# Shaping a nanobody against small acid-soluble spore protein H

Target, small acid-soluble spore protein H (Minor) from Alicyclobacillaceae: MSTESKLREVTDSGQTVNITLSNNKPHLSDGEGVQVVTGRIVSTNSPDVVQVQQTDGAPVPVPVSRILIIE

Starting nanobody, 124 residues: QVQLVESGGGLVQPGGSLRLSCAASGFTFSSYTMGWFRQDPGKEREFVAALSRSGSSAAYADSVKGRFTISRDNAKNTLYLQMNNPKPEDTAVYYCARFNPGGYNRRDDPNNYWGQGTQVTVSS

Folding the sequences together gives this model.
Amino acid sequence: MSTESKLREVTDSGQTVNITLSNNKPHLSDGEGVQVVTGRIVSTNSPDVVQVQQTDGAPVPVPVSRILIIE
Amino acid sequence: QVQLVESGGGLVQPGGSLRLSCAASGFTFSSYTMGWFRQDPGKEREFVAALSRSGSSAAYADSVKGRFTISRDNAKNTLYLQMNNPKPEDTAVYYCARFNPGGYNRRDDPNNYWGQGTQVTVSS
């Protein structure tokens, strides 16, 4: 299943998911890290960005291109 | 009480293979995204790989894609890194890491848990 198909599935179901994102800090010369965010994915007006309503934090916008793993 | 203990490091020749293990205790292992970092002396730790809670999906640093494979056995509370075709540039101390939701999972994130590391040396 592609990341895009998985994203649509979990957005439609409203389930809480664990998302792994690339750390997009281009000024770092060594290996990047990942972020882990847990929450529900909510669509935005842009197809390139979703909101993640975190289980225990503020909502955060997530560029779709940064999503590595949805579980 | 969280404990991560890496093992399996050693000397390996270029083009060989080596498998690292990380024994986890003190937490519900299957509930966490896990990963590996590595560090040369005098440099910052760098990301190597991350693995989803079930072990079904992985992310890799570009420098190791196609050569290293991360895996886990949730029944044994153990994380693995299979290092195939290692290069001298892969020489480092390898650290097992637990990624916590809601924070940066960088080498210097205070929300991370790290093991003591295991040395891998790839002969030049």
């Amino acid at each position: 299943m592609s990341t895009e198909s998985k994203l649509r599935e979990v957005t439609d179901s409203g389930q809480t998911v664990n998302i792994t994102l690339s750390n997009n800090k281009p000024h770092l010369s060594d290996g990047e890290g990942v972020q882990v965010v847990t929450g529900r994915i909510v669509s935005t007006n842009s197809p390139d960005v979703v909101q993640v309503q975190q289980t225990d934090g503020a909502p955060v916008p997530v560029p779709v291109s940064r999503i590595l793993i949805i579980e | 009480q969280v404990q991560l203990v890496e093992s399996g490091g050693g000397l390996v020749q270029p083009g060989g293979s080596l498998r690292l293990s990380c024994a986890a205790s003190g937490f519900t292992f299957s509930s966490y995204t896990m990963g590996w970092f590595r560090q040369d002396p005098g440099k910052e730790r760098e990301f190597v790989a991350a693995l989803s809670r079930s072990g079904s999906s992985a992310a890799y640093a570009d420098s190791v894609k196609g050569r290293f494979t991360i895996s886990r056995d949730n029944a044994k509370n153990t994380l693995y890194l299979q290092m195939n075709n290692p290069k001298p540039e892969d020489t480092a101390v390898y650290y097992c890491a637990r990624f916590n939701p809601g924070g940066y999972n960088r080498r210097d994130d205070p929300n991370n848990y790290w093991g003591q590391g295991t040395q891998v040396t790839v002969s030049s």

The site consists mostly of target strands. The binder's CDR2 meets target N18, L68, I69 and E71, while CDR3 lies along target V34, Q35 and V36. Binder T33 in CDR1 hydrogen-bonds to target N18, and framework F47 rests against target E32 and V34.

Every structure and binding outcome here is a prediction, with no measurement behind it. Numbering runs sequentially along each chain, without an antibody scheme. Substitutions always belong to the binder.

## The CDR2 and CDR3 contacts

Problem: Binder A59 in CDR2 rests on target L68, and Y104 in CDR3 on target Q35. Does A59Y/Y104L improve predicted binding?

Solution: No, it worsens. The pose shifts: Y59 adds target I69, L104 reaches target L21, V37, V60 and V62, and binder P101 meets target T38. These added contacts do not explain the loss, and neither substitution can be blamed individually.

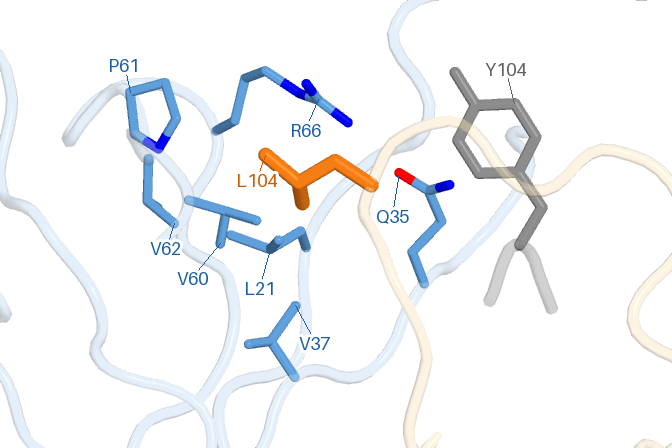
Y104L near target L21, V37, V60 and V62, with the old binder overlaid on the new pose (old side chain gray, new orange, target blue). Each close-up shows one of several predicted models, with close polar atoms joined by dashes; the description keeps to bonds found in a majority of the models.

Problem: Binder R53 in CDR2 lies against target N18 and hydrogen-bonds to target E71. True or false: R53L costs predicted binding.

Solution: True, binding is lost, and no reliable pose emerges. Leucine's side chain offers neither charge nor hydrogen bonds, which probably suits the acidic E71 poorly.

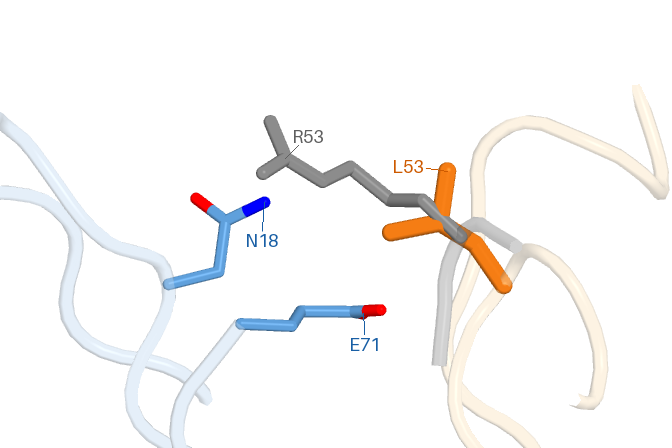
R53L beside target N18 and E71.

Problem: Binder F99 in CDR3 covers target V34 and V36. In what direction, if any, does F99L move predicted binding?

Solution: Upward, so F99L joins the running best. The pose shifts, L99 keeps V34, and binder A59 gains target I69. A smaller hydrophobic side chain may let the surfaces settle together more comfortably.

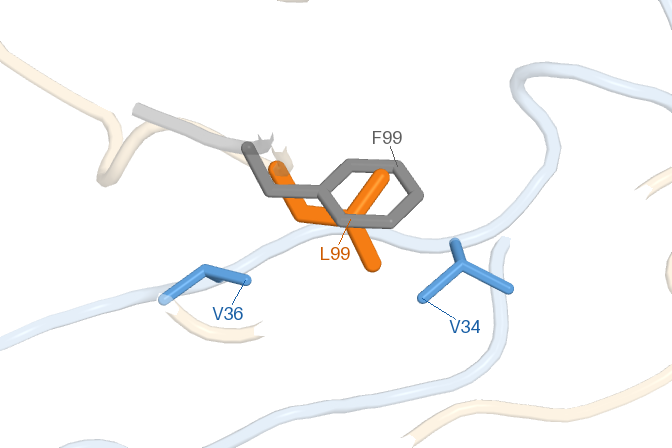
F99L beside target V34 and V36.

Problem: Binder S57 in CDR2 grazes target I69, and R107 in CDR3 grazes target H27. Is S57I/R107H predicted to bind better or worse than the running best?

Solution: Worse. I57 packs against I69, H107 has no lasting contact, and binder Y104 regains target Q35. The contacts leave this decline unexplained.

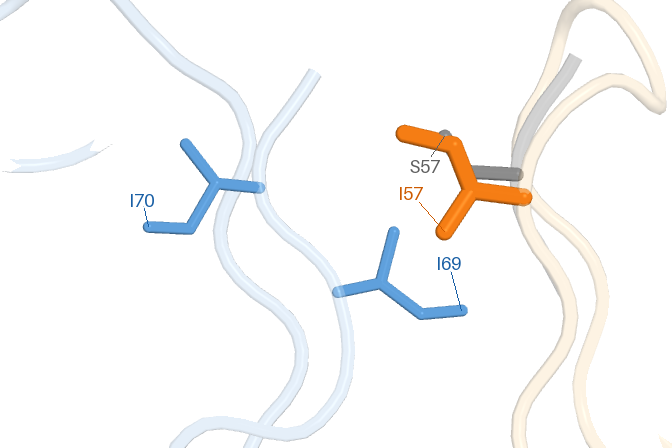
S57I beside target I69 and I70.

Problem: Binder A50 in CDR2 lightly touches target T20 and I69, while R53 now also forms a salt bridge with target E71. Does A50W/R53H cost any predicted binding?

Solution: Yes, a great deal, and the pose becomes uncertain. Tryptophan may crowd the interface, and the shorter, mostly neutral histidine probably cannot replace the salt bridge. Either could be responsible.

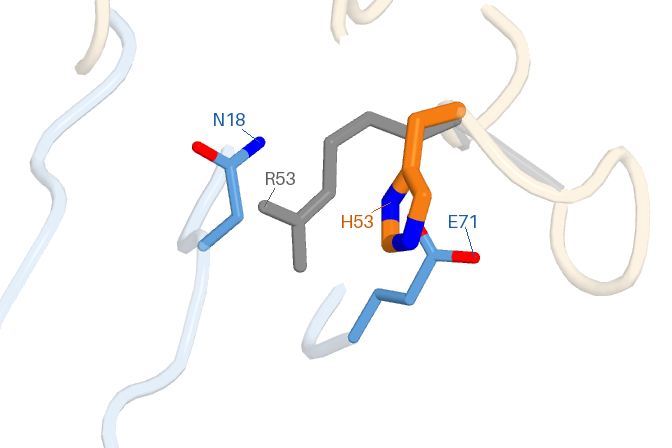
R53H near target N18 and E71, overlaid on the earlier design's pose.

## CDR3 along the target's valine-rich strand

Problem: Binder P101 sits on target V36. Does P101F favor or disfavor predicted binding?

Solution: It disfavors binding. The pose shifts, and F101 only brushes target N18, V36 and T38, although binder S52 gains a hydrogen bond to target E71 and binder N100 a backbone one to V36. Compact, rigid proline probably fits this strand better.

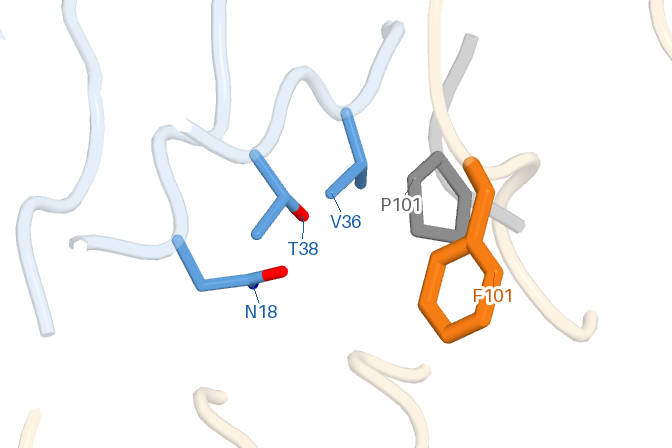
P101F among target N18, V36 and T38.

Problem: Binder Y104 has no persistent target contact in the running best. Does Y104R improve predicted binding?

Solution: No, it stays about the same, and tyrosine is kept. R104 only skims target Q35, so the exchange probably gives and takes little.

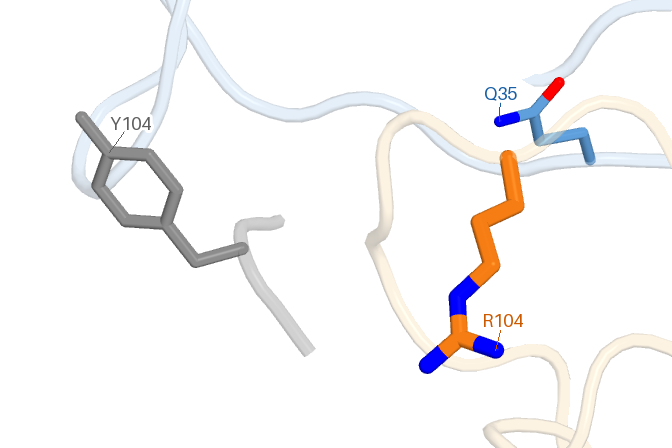
Y104R near target Q35, with the old binder overlaid on the new pose.

## CDR2 near the target's last strand, and CDR3 alongside

Problem: Binder S52 in CDR2 rests against target E71, while R106 in CDR3 has no lasting contact. True or false: S52Y/R106Y costs predicted binding.

Solution: True, and the loss is large, with no dependable pose. Tyrosine may be too bulky beside E71, though R106Y could also contribute.

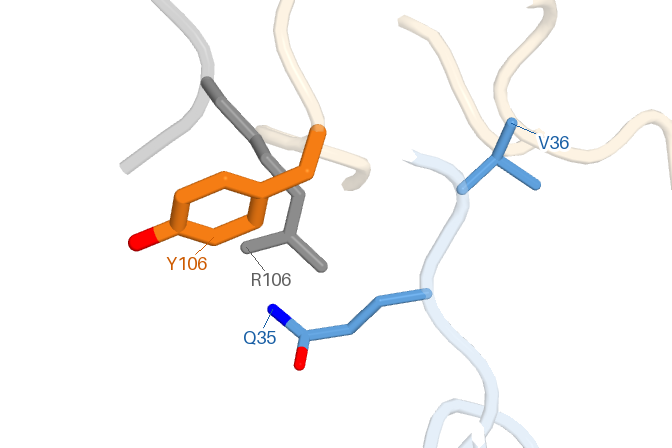
R106Y near target Q35 and V36, overlaid on the earlier design's pose.

Problem: In CDR2, binder A50 grazes target T20 and I69, and G55 grazes target E71. Which way, if any, does A50S/G55S move predicted binding?

Solution: Sharply downward, and the pose cannot be placed reliably. Such light contacts hardly explain it. Position 50 may prefer a small nonpolar group, or the turn may need glycine's backbone freedom.

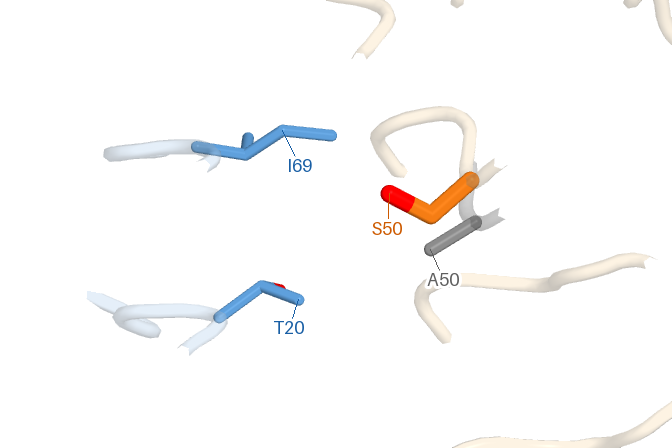
A50S beside target T20 and I69.

Problem: Binder R53 contacts target N18 and holds target E71 through hydrogen bonds and a salt bridge. Does R53I leave predicted binding better or worse than the running best?

Solution: Worse. I53 retains the N18 packing and its own backbone hydrogen bond to E71, but loses the salt bridge and the bond to E71's backbone. As with leucine, hydrophobic bulk seems a poor replacement for arginine's polar tip.

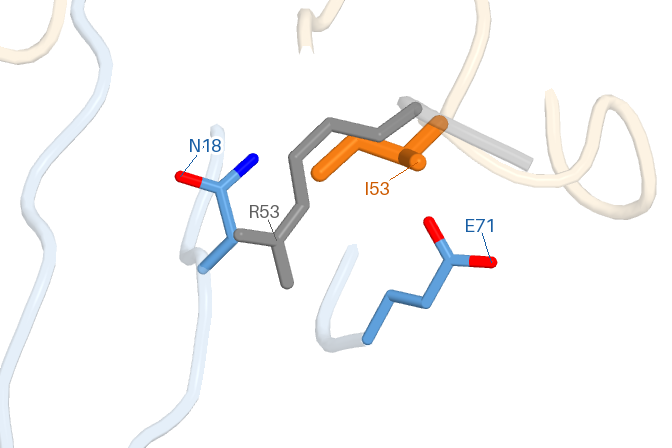
R53I beside target N18 and E71.

Problem: Binder L99 in CDR3 packs against target V34. Does L99R cost any predicted binding?

Solution: Yes, heavily, and no trustworthy pose remains. Placing a charge against valines probably strips it of water without supplying a partner.

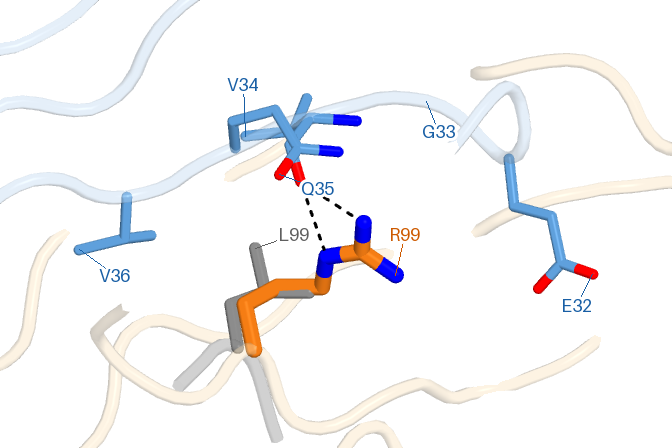
L99R along target E32 through V36.

Problem: Binder S52 lies against target E71. Does S52N favor or disfavor predicted binding?

Solution: It strongly disfavors binding. N52 hydrogen-bonds to E71, but the pose shifts, binder R53 loses its bond to E71's backbone, and binder S54 loses both its bonds to E71. Even a modestly larger side chain appears to disrupt this network.

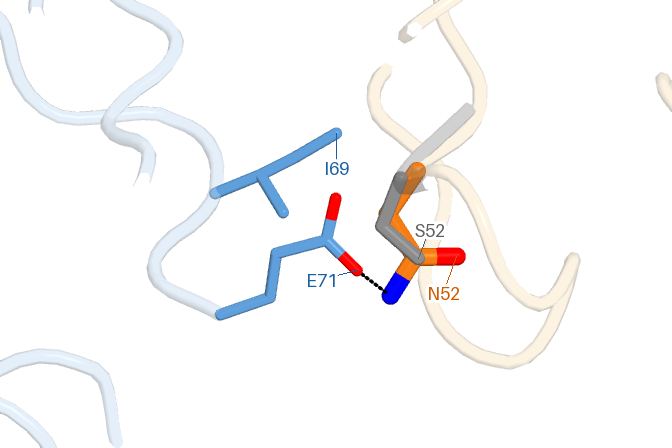
S52N beside target I69 and E71.

Problem: Binder R53 engages target N18 and E71, and A58 in CDR2 brushes target I69. Does R53P/A58R improve predicted binding?

Solution: No, it worsens. In a shifted pose, P53 merely rests on E71, R58 grazes target L68 and I69, and binder T33 loses its bond to target N18. New hydrogen bonds from binder S52 and S56 to E71 apparently cannot compensate. Losing arginine is a plausible cause, but is not isolated here.

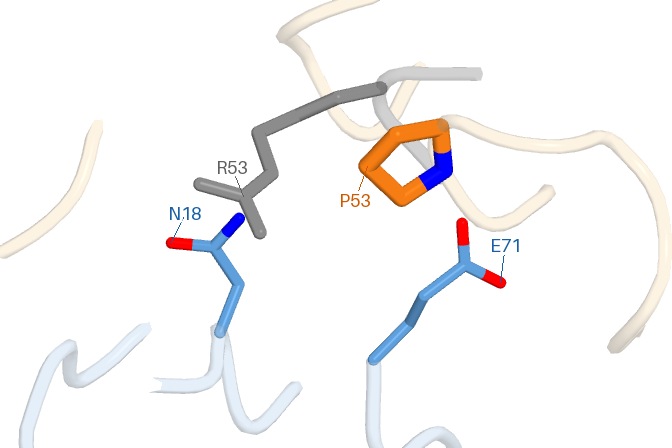
R53P beside target N18 and E71.

## The middle of CDR3 and the target's loops

Problem: Binder G103 just touches target Q54, and binder N105 has no stable contact. True or false: G103E/N105D costs predicted binding.

Solution: False; it gains binding, and both substitutions carry forward. E103 meets target G57, while D105 meets target K25 and hydrogen-bonds through its backbone to target Q35. Binder Y104 gains a backbone bond to target Q54 and packing against target V62. The pair may seat the loop more firmly, with aspartate suiting the nearby lysine.

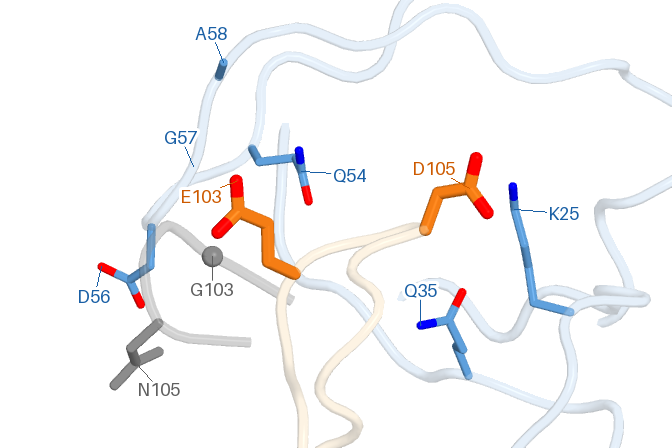
G103E/N105D among target K25, Q35, Q54, D56 and G57.

Problem: Binder Y104 now packs against target L21, Q35, V60 and V62 and hydrogen-bonds to target Q54 and R66. Binder R107 has no steady partner. Which way, if any, does Y104I/R107E move predicted binding?

Solution: Upward, and both join the running best. I104 nestles among target L21, V37, V52, Q54 and V60, keeping the backbone bond to Q54. Binder E103 adds target D56, D105 adds another bond to Q35, and W114 loses target G31.

Isoleucine plausibly suits this largely hydrophobic pocket, although leucine reached much of it in an earlier design that lost ground. E107 makes no lasting contact but changes the loop's charge, so the credit cannot be divided.

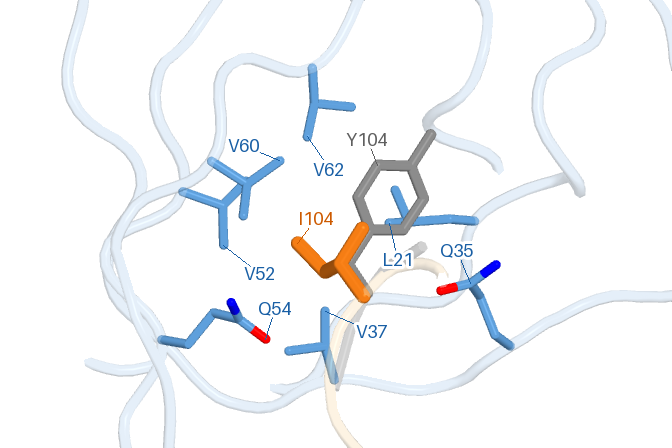
Y104I among target L21, V37, V52, Q54 and V60.

Problem: Binder R53 holds target N18 and E71, and binder E103 rests on target D56 and G57. Does R53S/E103G leave predicted binding better or worse than the running best?

Solution: Much worse, with no reliable pose. Both side chains shrink, probably weakening two separate parts of the interface at once.

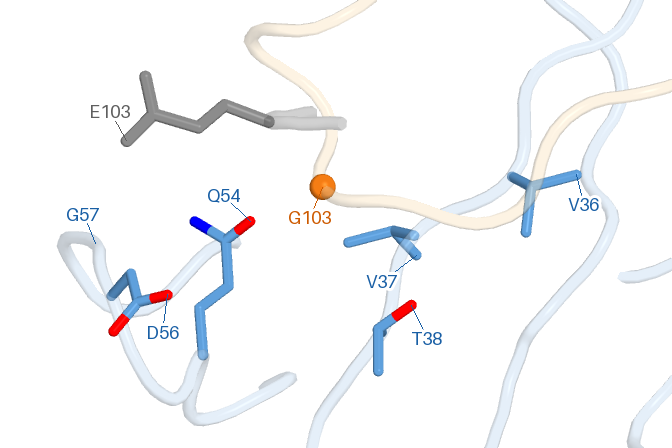
E103G near target Q54, D56 and G57.

## The assembled interface

The best design carries F99L/G103E/Y104I/N105D/R107E, all in CDR3. It is predicted to bind far better than the start, with a confidently modelled interface.

Final sequence: QVQLVESGGGLVQPGGSLRLSCAASGFTFSSYTMGWFRQDPGKEREFVAALSRSGSSAAYADSVKGRFTISRDNAKNTLYLQMNNPKPEDTAVYYCARLNPGEIDREDDPNNYWGQGTQVTVSS

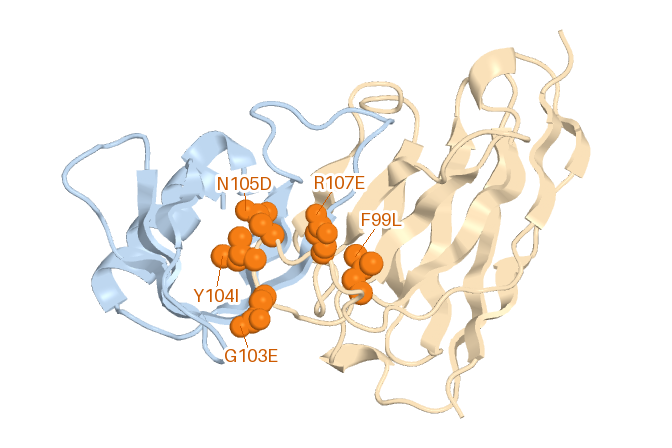
The final complex, with the target pale blue, the binder pale orange and side chains that differ from the start as orange spheres.

At target E71, the predictions favor small serines at binder 52 and 54, with R53 supplying a salt bridge and hydrogen bonds. Binder T33 bonds to target N18, while binder F47 covers target V34 and A59 covers target L68 and I69.

Along target V36, they favor compact nonpolar residues, binder L99 and P101, beside the backbone bond from G102. Binder I104 fills the pocket around target L21, V37, V52 and V60. Acidic residues flank it: E103 lies against target D56 and G57, and D105 bonds to target Q35 and forms a salt bridge with target R66.

The predictions argue against replacing R53, enlarging S52, putting a positive charge at 99 or placing an aromatic ring at 101. Changes to A50 and G55 also look risky, though they appear only in pairs. Extra contacts alone are a poor guide, especially when they displace existing hydrogen bonds.